Researcher: The target is the UPF0213 protein HQ_3675A from Haloquadratum walsbyi. Its site spans a stretch of strand, a neighbouring helix and the C-terminal loop.

Target sequence: MNDYHYVYIVECSDESLYTGYTTDVERRVREHNAGEGAKYTRGRTPVQLVHFECFDTRSAALSREHEIKSYTREKKQQLAEEGTDINQP

Starting minibinder, 84 residues: GIRFRMNEHHLSEGKKWMAIIQIIDEKGNSYFVKIKGASKRTLRKVERRARRLMRQGKSAEEIAEALEALVEKLLAEEAAEEAQ

Here is the predicted structure of the unmutated complex.
Amino acid sequence: MNDYHYVYIVECSDESLYTGYTTDVERRVREHNAGEGAKYTRGRTPVQLVHFECFDTRSAALSREHEIKSYTREKKQQLAEEGTDINQP
Amino acid sequence: GIRFRMNEHHLSEGKKWMAIIQIIDEKGNSYFVKIKGASKRTLRKVERRARRLMRQGKSAEEIAEALEALVEKLLAEEAAEEAQ
């Protein structure tokens, strides 16, 4: 079984965007929402996943995380808007 | 109502994609469906099925279960085709 490494962005309850690294996106989102996530996201729950990227190695994922953390909010928002939403009645 | 969001990422090997589907019910409960190593065509089929199920008024849990079953079927079909 190949283990992947993920960089992700969650949108917090105050609409701020948080970038992180994990090997399990679902578990990490649930940790944030249980108040067991990063210091930044405590008090800004619930959070929702809005973007992820997948890498074969930890070093590639961590390098990308560093890059995304340097982005402006506008650029992070552009990544978040690449997802497909279906909310039709 | 129910919210559906799919994010996808192209894997470095071949024409395969990782995707994560989130389905959030009206109470805020989240259901996740992970698609590991699917063709783009498979992702479009899953999206089309999700749209149909939502139009039918299925619950978030019913949609998640149906999409999980569809993903399993389609990935098996892709694997069989690649082995031929």
């Amino acid at each position: 079984m190949n283990d992947y490494h993920y960089v992700y962005i969650v949108e917090c309850s105050d609409e701020s965007l948080y970038t992180g690294y994990t090997t399990d996106v679902e578990r990490r989102v649930r940790e944030h929402n249980a108040g067991e996530g990063a210091k930044y996201t405590r008090g800004r729950t619930p959070v929702q996943l809005v973007h992820f990227e997948c890498f074969d190695t930890r070093s590639a994922a961590l390098s990308r995380e560093h890059e995304i953390k340097s982005y402006t909010r506008e650029k992070k928002q552009q990544l978040a808007e690449e997802g497909t939403d279906i909310n039709q009645p | 109502g129910i919210r559906f969001r799919m994010n996808e990422h192209h894997l470095s090997e071949g024409k395969k994609w990782m995707a994560i589907i989130q389905i959030i019910d009206e109470k805020g409960n989240s259901y996740f469906v992970k698609i590991k190593g699917a063709s783009k065509r498979t992702l479009r089929k899953v999206e089309r099925r999700a749209r149909r199920l939502m139009r039918q008024g299925k619950s978030a849990e019913e949609i998640a279960e149906a999409l999980e079953a569809l993903v399993e079927k389609l990935l098996a079909e892709e694997a069989a085709e690649e082995a031929q």

Modeller: All structures and binding effects here are computed rather than measured. Each trial is compared with the template, the best design so far.

Researcher: Binder R5 lies against target V50, hydrogen-bonds to the backbone of V50 and A80, and forms a salt bridge with D85. What does R5D do?

Modeller: The predicted effect is strongly negative, and no reliable complex emerges. Aspartate probably fails because its side chain cannot donate those hydrogen bonds and would repel target D85.

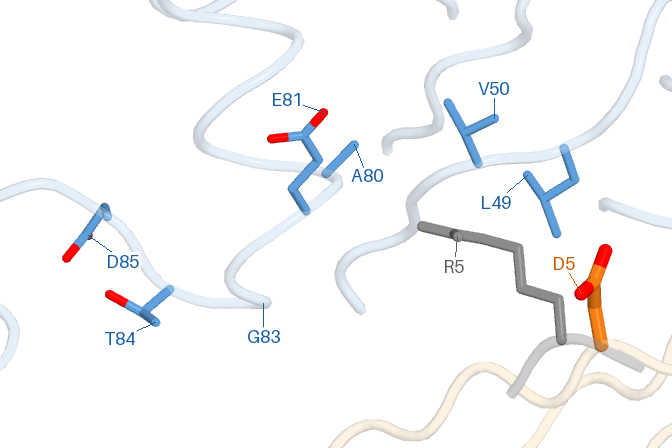
R5D near target V50, A80 and D85, with the old side chain gray, the new one orange and target residues blue. These views use one predicted model apiece and draw its polar contacts as dashes; the discussion ignores those that don't recur across predictions.

Researcher: And M6L with Q22N? Binder M6 pairs backbones with target T84, while Q22 touches target L49 and bonds to its backbone.

Modeller: Computed binding goes down. Both hydrogen bonds survive, but N22 loses the packing, and binder R5 loses its salt bridge. The shorter amide may fit less snugly, though the replacements are not separated.

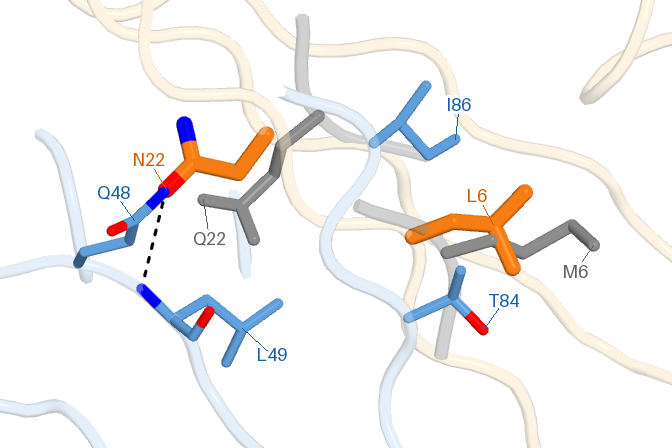
Q22N and M6L with target Q48, L49, T84 and I86.

Researcher: Binder H9 meets target F52, E53 and C54, and F32 rests on target helix residues E26, V29 and R30. What about H9I with F32N?

Modeller: Predicted affinity is lower, and the binder sits differently. I9 now touches target V25, L49 and F52, while N32 makes a backbone hydrogen bond to target T84. Losing two anchors may explain the move.

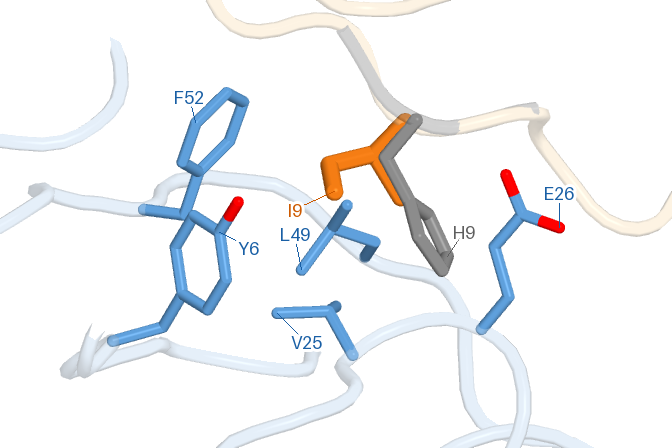
H9I near target V25, L49 and F52, with the old binder laid onto the new pose.

Researcher: Binder M18, in the second strand, covers target Y4, F52 and C54. How does M18I fare?

Modeller: It is predicted to be beneficial and enters the template. Isoleucine touches the same residues, so the contacts leave the gain unexplained; its preference for strands may contribute.

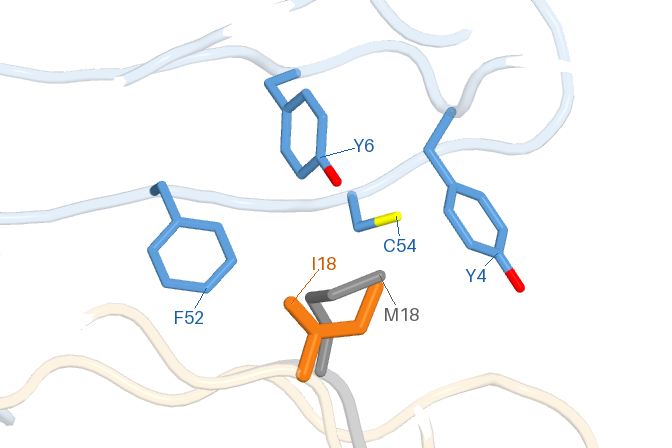
M18I with target Y4, Y6, F52 and C54.

Researcher: What about F4I with S12P? Binder F4 lies against target I86 and pairs with its backbone; loop residue S12 only grazes target D56.

Modeller: Computed binding goes up sharply, and both are kept. I4 preserves the I86 contacts, while P12 nestles against target Y4, C54, F55 and D56. Proline may stiffen the loop and widen the interface, but the credit belongs to the pair.

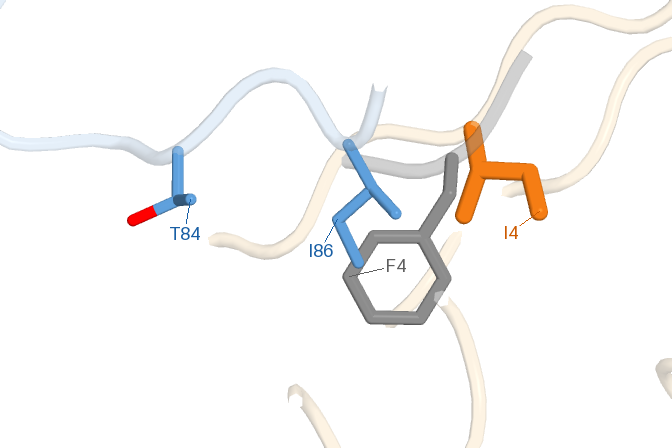
F4I with target T84 and I86.

Researcher: Binder L11 touches target Y4, and K34 forms a salt bridge with target E26. What follows from L11Y with K34Y?

Modeller: The predicted effect is negative. Y11 adds contact with target C54, and Y34 bonds to the backbone of target E26, but the salt bridge is gone. Binder P12 also leaves target Y4, and binder E13 approaches the like-charged target D56. These costs plausibly outweigh the gains.

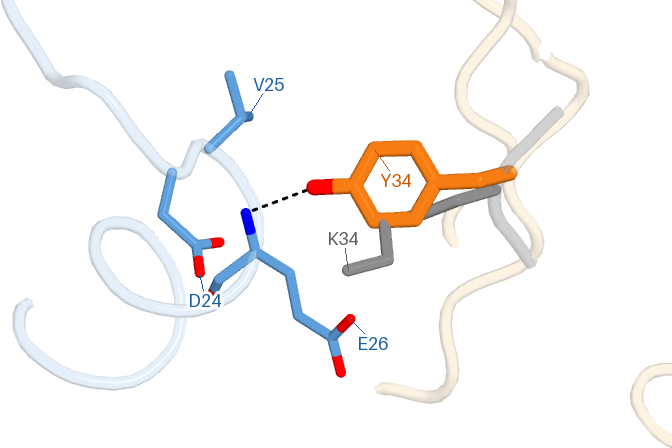
K34Y with target D24, V25 and E26.

Researcher: And I18M with M54L? In this template, I18 touches target Y6, F52 and C54, while helix residue M54 makes a backbone hydrogen bond to target Q88.

Modeller: Predicted affinity is higher, so both carry forward. M18 covers target Y4, Y6 and F52, and L54 lies against target I86 and N87. Since isoleucine was favored at 18 earlier, leucine may supply the gain, though it is not tested alone.

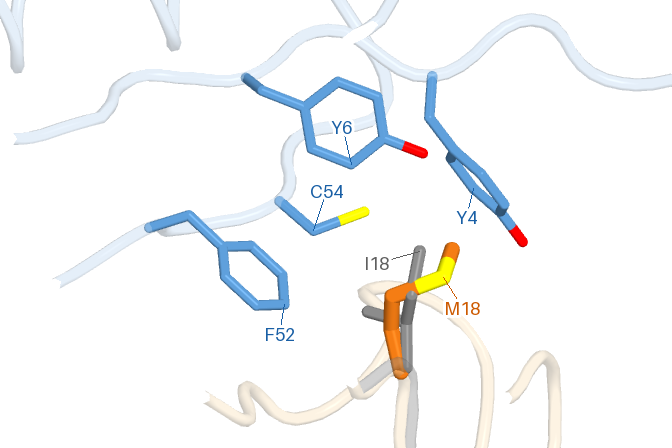
I18M with target Y4, Y6, F52 and C54.

Researcher: Binder Q22 now bonds to the backbone of target V47 and L49, and A50 touches target I86. What do Q22I and A50L do?

Modeller: They are predicted to be strongly deleterious. I22 touches target L49 and L50 still meets target I86, but isoleucine's side chain cannot hydrogen-bond. That loss is a likely cause, perhaps with crowding at binder position 50.

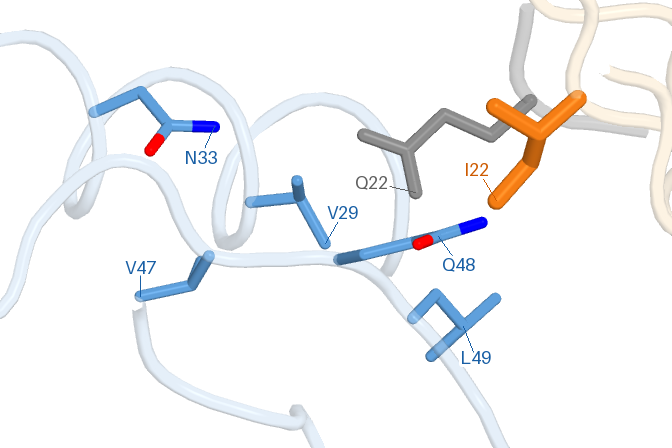
Q22I with target V47, Q48 and L49.

Researcher: Suppose that same glutamine changes through Q22Y, alongside A19L. Binder A19 only brushes target F52.

Modeller: Computed binding goes down steeply. Y22 rests on target V29 and Q48 without the backbone bonds, and L19 has no consistent target contact. Again, packing seems a poor substitute for the amide, although L19 could also disturb the binder's fold.

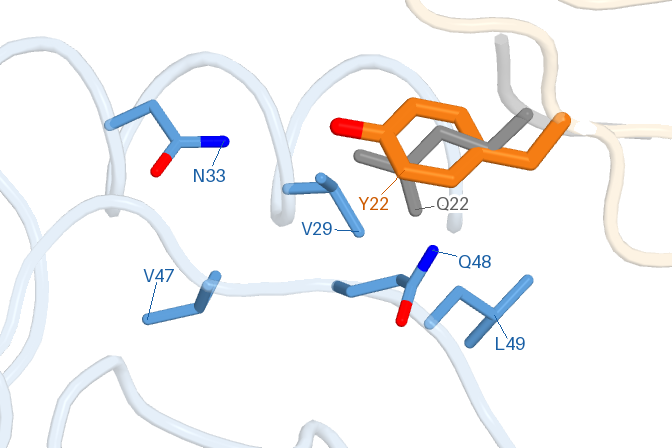
Q22Y with target V29, V47, Q48 and L49.

Researcher: What about H9Y with F32D? H9 bonds to the backbone of target C54, and F32 covers the target helix.

Modeller: Predicted affinity is much lower, with no dependable binding arrangement. Aspartate would put a negative charge near target E26 and uncover V29, a plausible cause, though tyrosine's bulk may matter too.

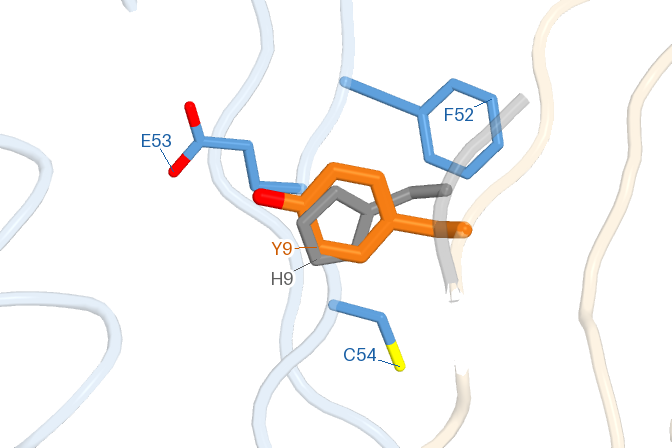
H9Y with target F52, E53 and C54.

Researcher: Binder M6 and S30 make backbone hydrogen bonds to target T84 and R30, respectively. How do M6L and S30P fare?

Modeller: The predicted effect is negative. Both bonds persist, but binder R5 loses its packing against target Q48 and V50, and binder N7 loses its bond to target L49. Either replacement might subtly shift the strands.

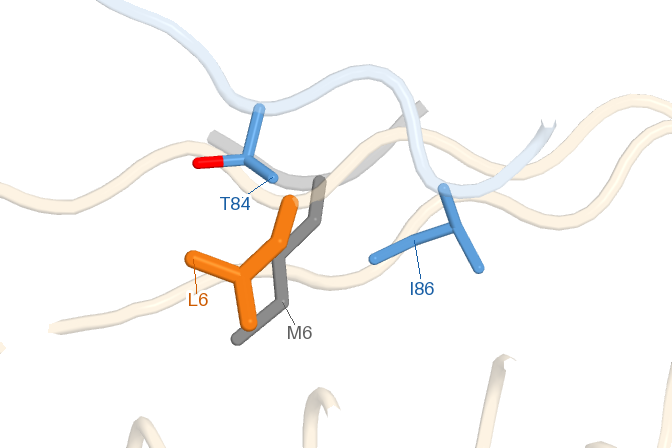
M6L with target T84 and I86.

Researcher: And H9D with F32M, where histidine meets target F52, E53 and C54, and phenylalanine meets target E26, V29 and R30?

Modeller: The pair is predicted to be neutral, and the template stays. D9 reproduces histidine's contacts, including the backbone bond, while M32 covers the same helix patch. Apparently neither position strictly needs a ring.

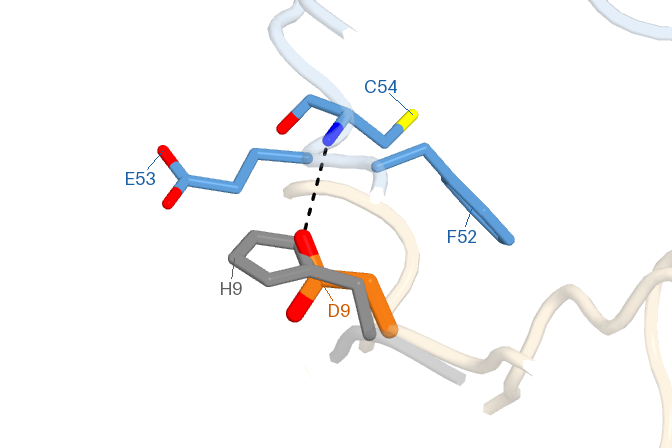
H9D with target F52, E53 and C54.

Researcher: Binder loop residue E13 hydrogen-bonds to target Y4. What does E13I do?

Modeller: Computed binding goes down. I13 only skims target D56, and binder K34 loses its salt bridge. The replacement probably removes a useful polar contact without finding a hydrophobic partner.

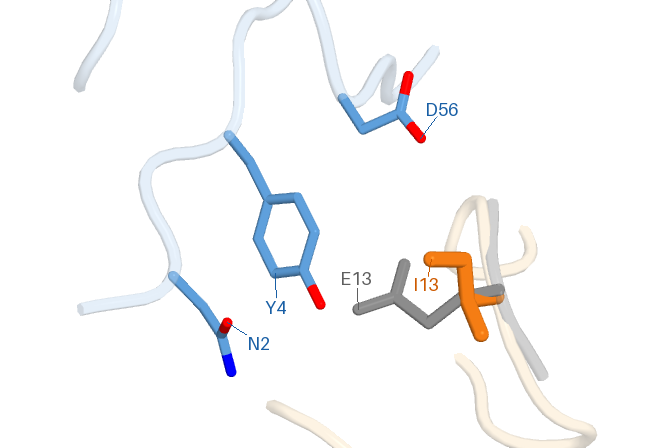
E13I with target N2, Y4 and D56.

Researcher: What about M6Q with M18Y? M6 pairs backbones with target T84, and M18 touches target Y4, Y6 and F52.

Modeller: Predicted affinity is about the same, so neither is adopted. Q6 keeps the backbone bond, and Y18 retains target Y6 and F52. This aromatic patch seems to accept several large side chains.

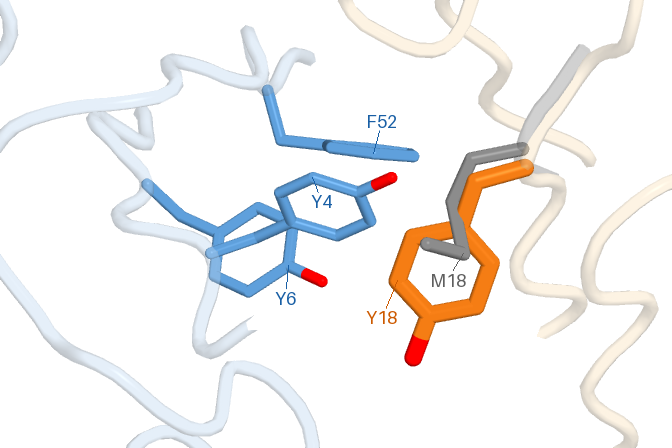
M18Y with target Y4, Y6 and F52.

Researcher: Binder L11 leans on target Y4, and F32 on the target helix. What happens with L11V and F32I?

Modeller: The predicted effect is strongly negative, leaving no trustworthy pose to inspect. Both replacements stay hydrophobic, but these shorter, beta-branched side chains may not reach their partners.

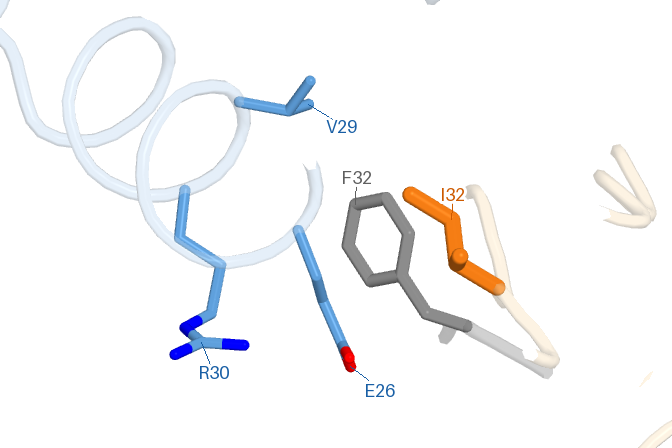
F32I with target E26, V29 and R30.

Researcher: And I4Y with H9K? I4 sits against target I86, and H9 against target F52 and E53.

Modeller: Computed binding falls a long way, and no convincing complex forms. Tyrosine may fit the loop poorly, or lysine may miss histidine's backbone bond. Placing a positive charge near target E53 is evidently not enough here.

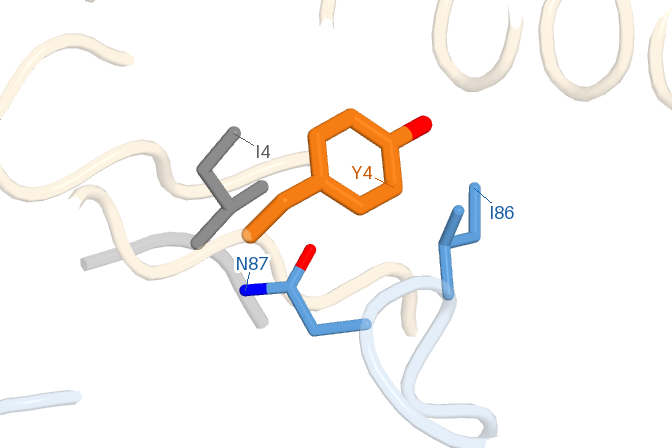
I4Y with target I86 and N87.

Researcher: Binder N7 bonds to the backbone of target L49 and H51, while M18 covers the target's aromatic patch. What do N7I and M18F do?

Modeller: They are predicted to be highly deleterious. I7 lies along target L49 through F52 without those bonds, and F18 touches target Y6 and F52. Because tyrosine was tolerated at 18, the lost asparagine is the likelier cause.

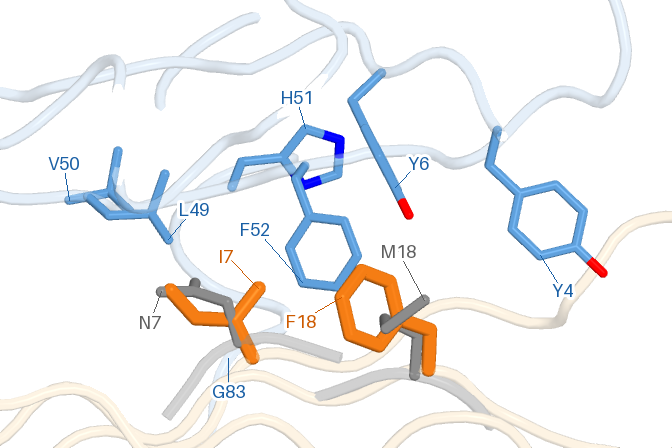
N7I and M18F with target Y6, L49, V50, H51 and F52.

Researcher: Which design comes out best overall?

Modeller: The one carrying F4I, S12P and M54L, with methionine restored at 18. Its predicted affinity is much higher than the start's, and its interface is modelled with confidence.

Final sequence: GIRIRMNEHHLPEGKKWMAIIQIIDEKGNSYFVKIKGASKRTLRKVERRARRLLRQGKSAEEIAEALEALVEKLLAEEAAEEAQ

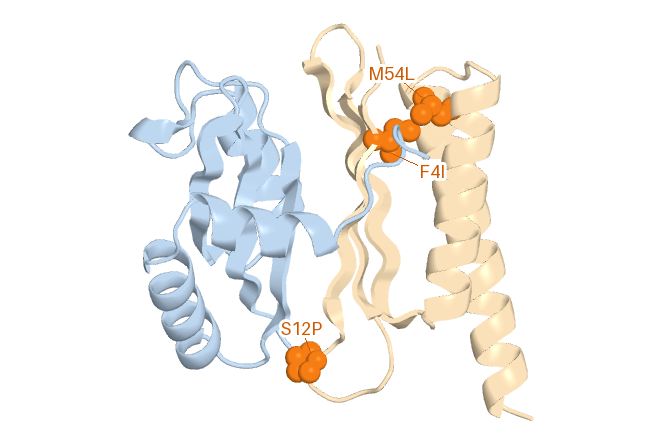
The final complex, with the target pale blue, the binder pale orange and side chains differing from the start as orange spheres.

Researcher: So what does this target want from a binder?

Modeller: The predictions favor polar side chains that hydrogen-bond to its exposed backbone: arginine at binder position 5, asparagine at 7, glutamine at 22, and histidine or aspartate at 9.

Around these, they favor hydrophobic cover. Binder I4 and L54 flank target I86, P12 sits against target Y4 and C54 through D56, and a large residue at binder position 18 covers target F52. Phenylalanine or methionine at binder position 32 suits the target helix. At the edges, binder E13 bonds to target Y4, and K34 pairs with target E26.

They argue against reversing the charge at binder position 5 or trading hydrogen bonds for packing at 7, 13 and 22. Variants with asparagine, aspartate or isoleucine at 32 also lose predicted affinity. Of these cautions, only those at 5 and 13 rest on single replacements; the rest are inferred from pairs.